Editing a minibinder against Streptococcus 5-formyltetrahydrofolate cyclo-ligase

The target, 5-formyltetrahydrofolate cyclo-ligase: MEKSRVRQNMIVRLKALSPQERQAWSDWACRSICQQVAYQEARTIATFLSMSHELDTRCLIEQALRDGKVVLAPKTYGKGRMVFVPYDPHDLKLSSYGVWEPRSDEAVDPSEIDLIHVPGLAWNEAGYRVGYGGGFYDRYLKDYQGMTVSTIYDFQRCDFIEEEFDQAVREVLCYERNDK

The starting design, a 70-residue minibinder: GLTPIEEAQELIEDSPAGAMILQNILDLGPEEIEEVLKKFKKYLKELEDEPDDGEEVFKAFKKALDEVRQ

The site on the target includes a helix bearing S4, R7, Q8, I11, V12 and K15, and a strand and loop running from T76 to G80. Other parts of the target supply M51, H53, S96, Y97, Y132 and F136. All structures and binding changes here are computed predictions, not observations. Below, target residues are labelled as such, and all others are the binder's.

Trial 1. It seems from the model that Q23V with F58L, placed in the starting design, favors binding. V23 trades glutamine's hydrogen bond to target H53 for packing against it, keeping target K15 but losing I11. L58 holds target Y97 and releases S96. The pose shifts, and neither edit can be credited alone. Both carry forward.

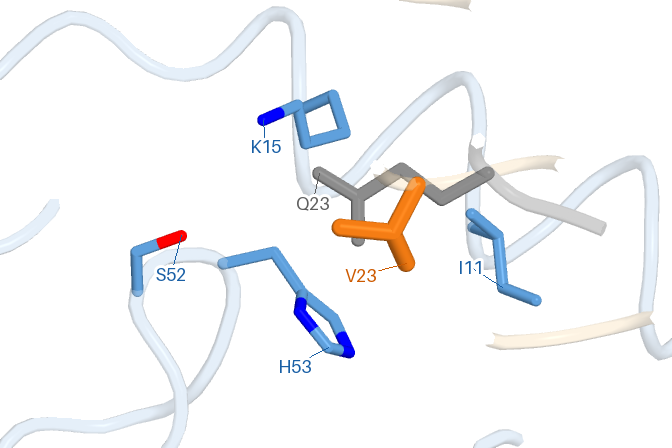
Q23V beside target I11, K15, S52 and H53, with the old side chain gray, the new one orange and target residues blue. Only one of the repeated predictions is pictured each time, with dashes for its possible hydrogen bonds; the description keeps to bonds found in a majority of the models.

Trial 2. In silico, Q9L, L26I and E55K together should lower affinity, so they are dropped. L9 lies against target Q8 as glutamine did, while I26 loses target I11. The charge reversal at position 55 exchanges target S96 for T76, Y77 and Y97. Those new contacts apparently do not offset the set's costs.

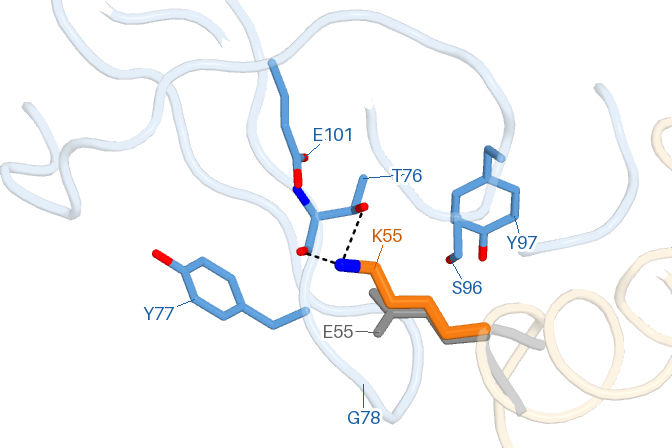
E55K near target T76, Y77, S96 and Y97, with the old binder laid onto the new pose.

Trial 3. For I5W, D14G and L58F, the predicted verdict is stabilizing for binding. In helix 1, where isoleucine had no lasting contact, W5 spreads over target S4, R7 and Q8 and hydrogen-bonds to S4. Loop position 14 gives up a salt bridge to target R7 for backbone hydrogen bonds with target K79 and G80, plausibly helped by glycine's flexibility. F58 regains target S96, and in the shifted pose Q9 bonds to target S4 and R7. All three edits are kept.

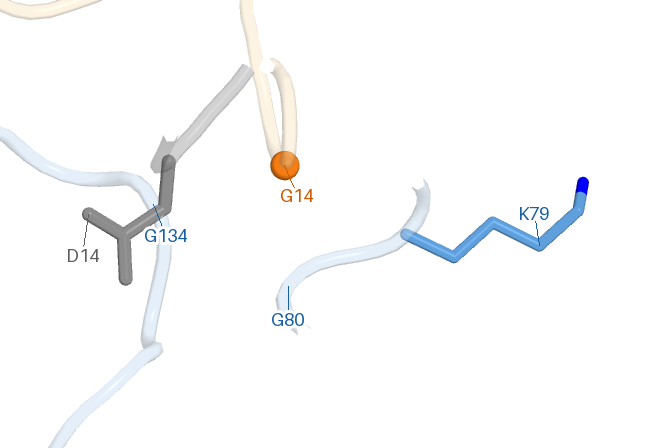
D14G near target K79, G80 and G134, with the old binder laid onto the new pose.

Trial 4. The P16A, A17T and E50W variant is compared with the best design so far, and its predicted binding is much worse. Beforehand, P16 rests on target T76 and Y77, A17 meets target Y97, and E50 pairs with target K79. The variant cannot be placed reliably, so contacts cannot show which loss matters. It is discarded.

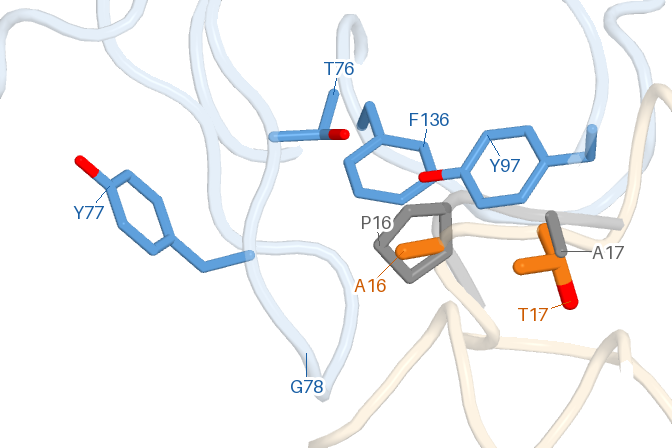
P16A and A17T with target T76, Y77, G78, Y97 and F136.

Trial 5. Relative to the best design so far, W5L with D27W is predicted to strongly disfavor complex formation. L5 retains only target Q8, lacking tryptophan's broad ring and hydrogen-bond donor. W27 lies against target K15 but cannot replace aspartate's salt bridge to it. Either loss could be responsible, and neither edit is kept.

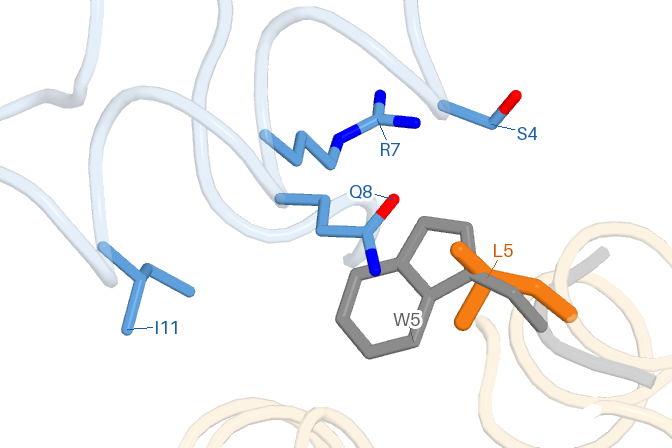
W5L beside target S4, R7, Q8 and I11.

Trial 6. G14W, S15M and L26W seem highly unfavorable to modelled binding and are dropped. W14 loses the backbone bonds to target K79 and G80 and only grazes target R139, while M15 finds no stable partner. W26 covers target I11, V12 and K15, but W5 loses part of its hold. The loop may have little room for bulk in this pose.

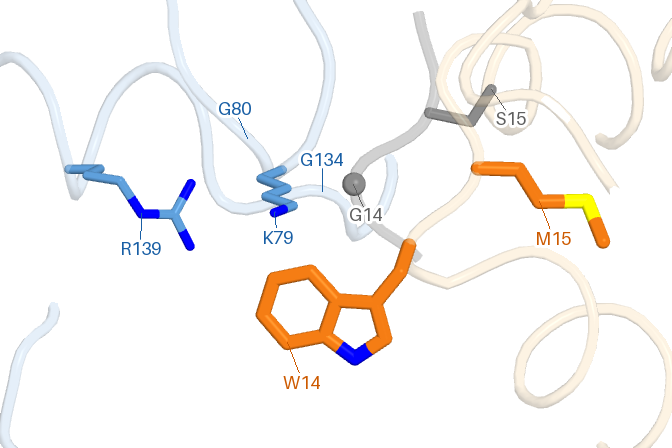
G14W and S15M with target K79, G80, G134 and R139.

Trial 7. In silico, L26I should raise affinity for the target. Leucine at this helix 2 position touches target Q8 and I11, and isoleucine adds target V12 and K15. Branching closer to the backbone probably fits this helical surface better. The edit carries forward. It belonged to a losing set in trial 2, a reminder that companions and pose can change an edit's apparent value.

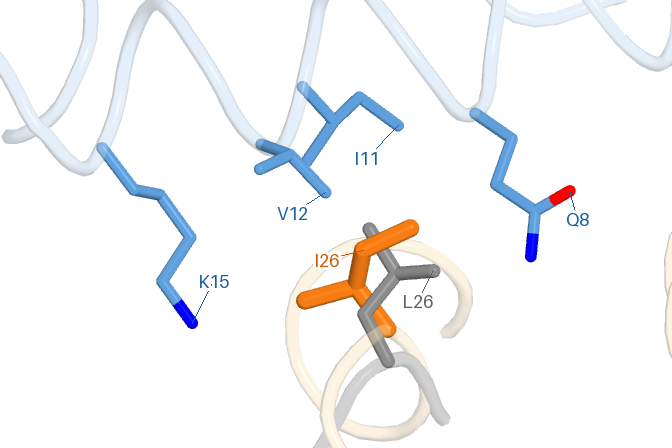
L26I beside target Q8, I11, V12 and K15.

Trial 8. The A19K variant's computed binding is judged worse than that of the best design so far. Alanine and lysine both sit against target M51 and Y132, and L22 gains target Y132, so the contacts do not explain the result. Fitting a long, charged chain between largely nonpolar groups may be costly. A19 stays.

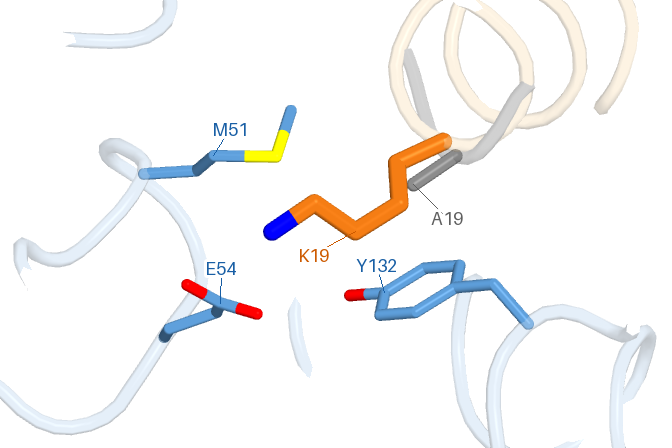
A19K beside target M51, E54 and Y132.

Trial 9. For G14E, P16Y and D52Y, the computed verdict is destabilizing for binding. E14 forms a salt bridge with target R7, and Y16 moves to target Y97, Y132, G134 and F136. However, the pose shifts, and all three positions abandon the target's T76 to G80 stretch, which appears worth more than the replacements. The set is rejected.

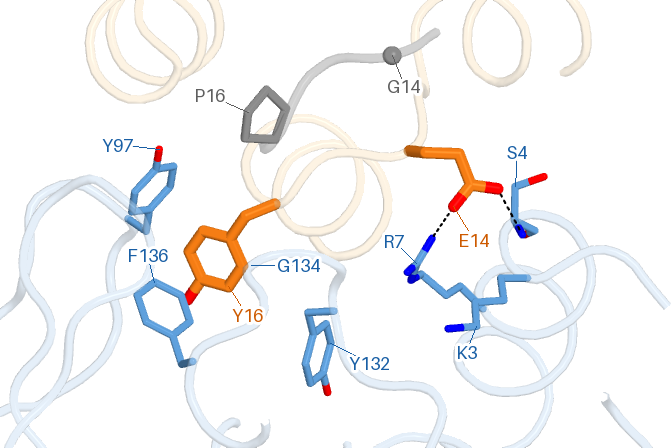
P16Y and G14E near target S4, R7, Y97, Y132 and F136, with the old binder laid onto the new pose.

Trial 10. Relative to the best design so far, P16S with F58L seems to disfavor the modelled complex. S16 keeps target T76 and Y77 but loses G78, and L58 loses target S96. Since F58L was part of a gain in trial 1, losing proline's rigidity is a tempting explanation, though it is not isolated. Neither edit stays.

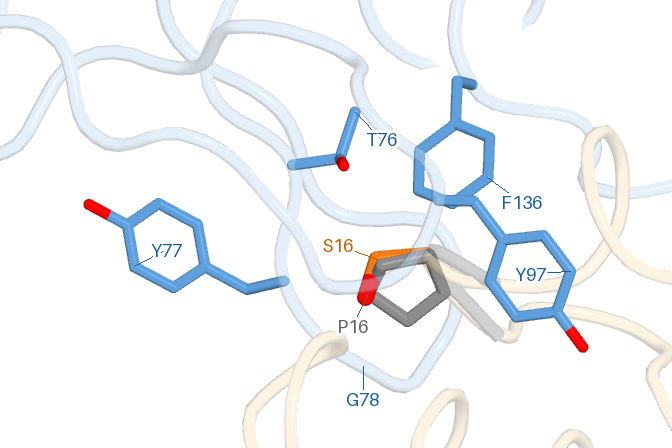
P16S with target T76, Y77, G78, Y97 and F136.

Trial 11. It seems that W5S, E6N and Q9N are very unfavorable to predicted binding. E6 was only brushing target S4, but W5 and Q9 were hydrogen-bonded to the target helix. None of the shorter replacements keeps a steady contact. The binder shifts and G14 loses its backbone bonds, suggesting that helix 1 helps position the loop. The edits are dropped.

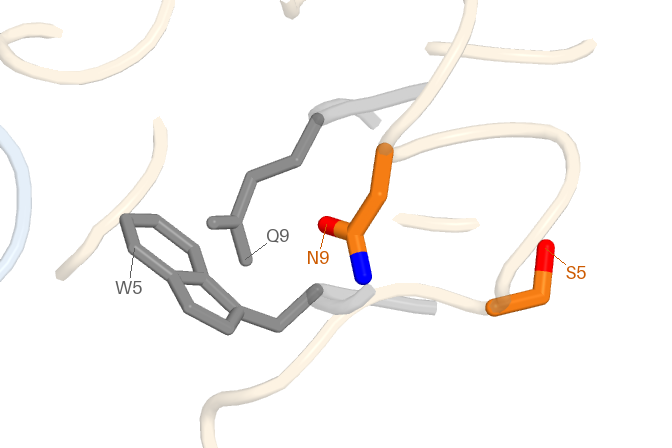
W5S and Q9N, with the old binder laid onto the new pose and no target residue near enough to draw.

Trial 12. In silico, V23A, I26L and G54S should sharply lower affinity. They shorten a side chain touching target K15, undo trial 7 and replace a loop glycine that skims target Y97. No dependable pose emerges, so the blame cannot be divided. The best design so far stands.

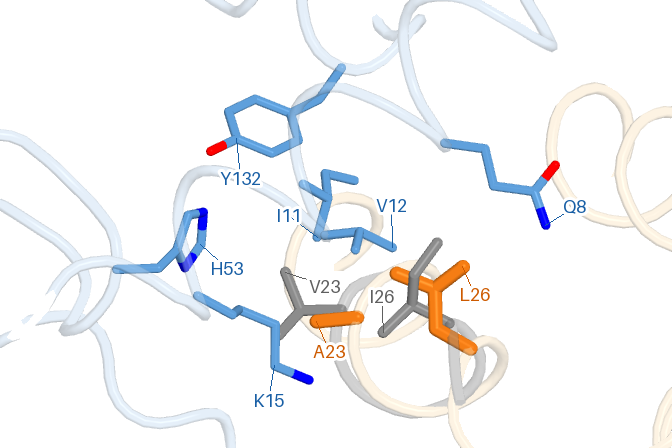
I26L and V23A with target Q8, I11, V12, K15 and H53.

Trial 13. For Q9E, G18Q and P51D, the predicted verdict is stabilizing for binding. E9 keeps its hydrogen bond to target S4 and turns the one to target R7 into a salt bridge. Where glycine had no steady partner, Q18 reaches target Y132 and F136 and bonds to the backbone of target G134. D51 only brushes target G78. The first two edits are likelier contributors, though neither is isolated. W5 loses some contacts, but all three edits carry forward.

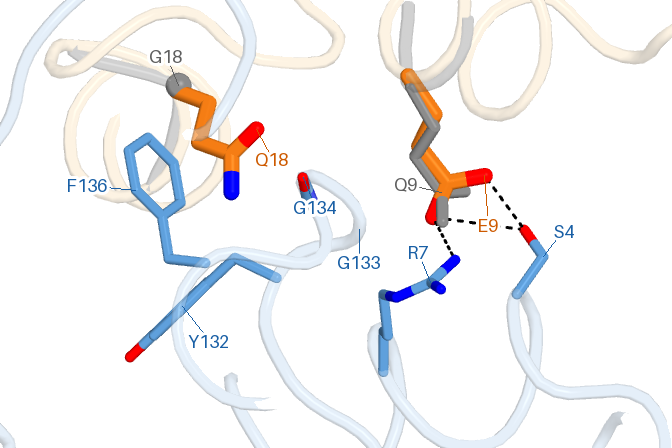
Q9E and G18Q with target S4, R7, Y132, G134 and F136.

Trial 14. Compared with the best design so far, the A19K and P30D variant is predicted to bind much worse. K19 adds a salt bridge to target E54, but the pose shifts and D52 loses target Y77 and G78. Position 30 makes no lasting contact either way, so any effect there is probably through the binder's shape. Both edits are discarded.

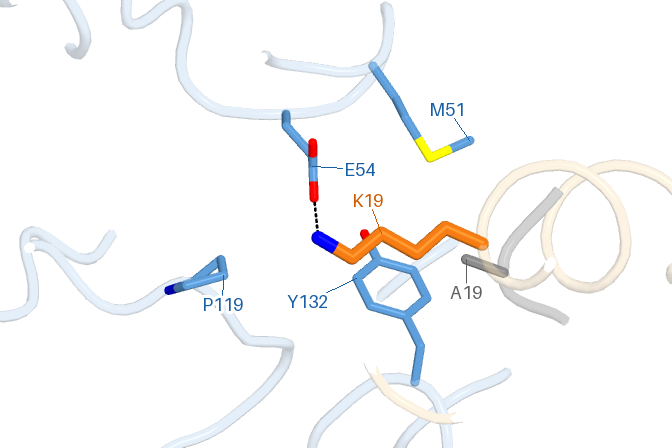
A19K with target M51, E54, P119 and Y132.

Trial 15. A19K with M20F seems to leave modelled complex formation about unchanged. K19 again pairs with target E54, while F20 keeps methionine's contacts with target M51 and Y97 and adds V99. Meanwhile, A17 loses target Y97 and Q18 loses target Y132. Phenylalanine may offset lysine's cost, but it is not tested alone. Neither edit is adopted.

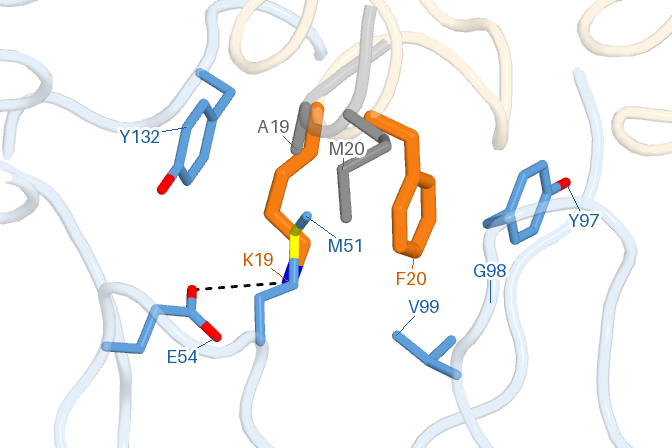
M20F and A19K with target M51, E54, Y97, V99 and Y132.

Trial 16. It seems that I26V, placed in the best design so far, is inconsequential for predicted binding. Valine keeps target Q8, I11 and V12 but falls short of K15. Valine and isoleucine both branch at the beta carbon, so that shape may matter more here than length. I26 stays.

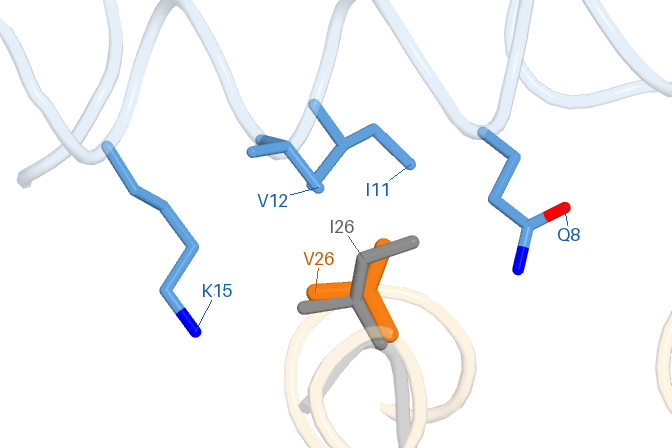
I26V beside target Q8, I11, V12 and K15.

Trial 17. In silico, D53I should greatly lower affinity, and it is rejected. D53 bonds to target Y97 through its own backbone, which isoleucine could in principle also do, yet the variant has no reliable pose. Aspartate may support a loop conformation that a branched, hydrophobic residue cannot.

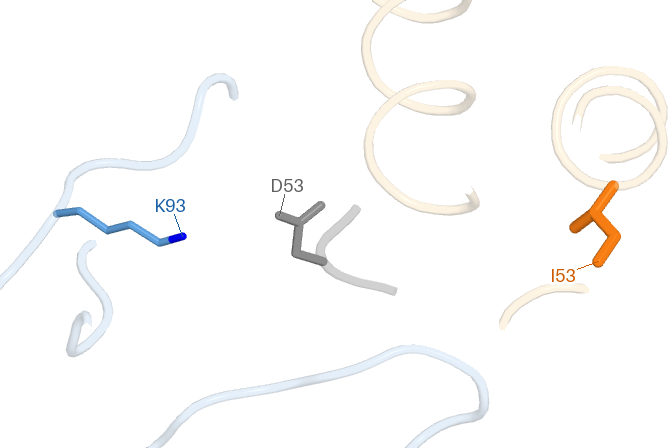
D53I near target K93, with the variant laid onto the earlier design's pose.

Trial 18. For S15N, M20Y and D52P, the computed verdict is destabilizing for binding. N15 grazes target F136 as serine did, and Y20 keeps target Y97 but loses M51. P52 loses target Y77 and G78, and neighboring D53 loses its bond to target Y97. Proline, constrained and lacking a backbone NH, may distort this loop. The edits are dropped.

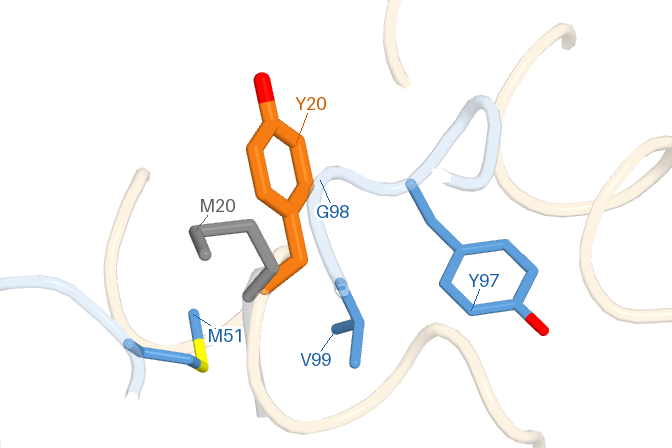
M20Y beside target M51, Y97, G98 and V99.

The best design overall comes from trial 13 and is predicted to bind far better than the start, with a confidently modelled interface. It carries I5W, Q9E, D14G, G18Q, Q23V, L26I and P51D.

Its sequence: GLTPWEEAEELIEGSPAQAMILVNIIDLGPEEIEEVLKKFKKYLKELEDEDDDGEEVFKAFKKALDEVRQ

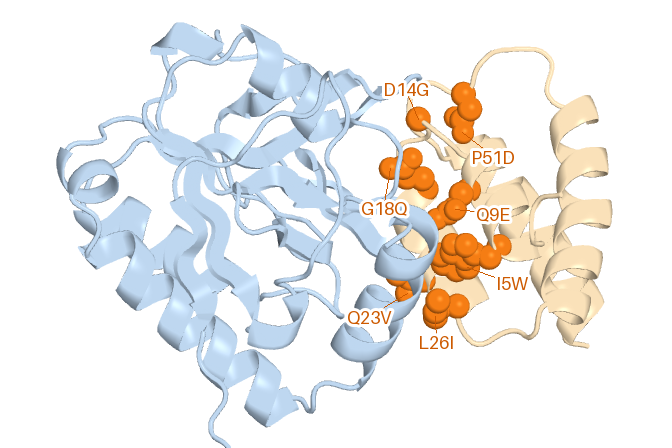
The final complex, with the target pale blue, the binder pale orange and side chains that differ from the start as orange spheres.

Along the target helix, the predictions favor tryptophan at binder position 5, a hydrogen-bonding or acidic residue at 9 facing target S4 and R7, and isoleucine or valine at 26, with V23 and D27 meeting target K15. Against the target's T76 to G80 stretch, they favor G14 and D52 for backbone hydrogen bonds, P16 for packing and E50 for charge pairing. Around the target's aromatic residues and M51, they favor small A17 and A19, a longer polar Q18, and hydrophobic side chains at 20 and 58, with aspartate retained at 53.

Only positions 19, 26 and 53 are tested by single edits, so the other preferences are less certain. The predictions argue against shrinking W5, adding bulk at 14 or 16, introducing lysine alone at 19, or placing hydrophobic residues at 52 and 53. They also suggest that a new salt bridge is a poor trade when existing backbone hydrogen bonds are lost with it.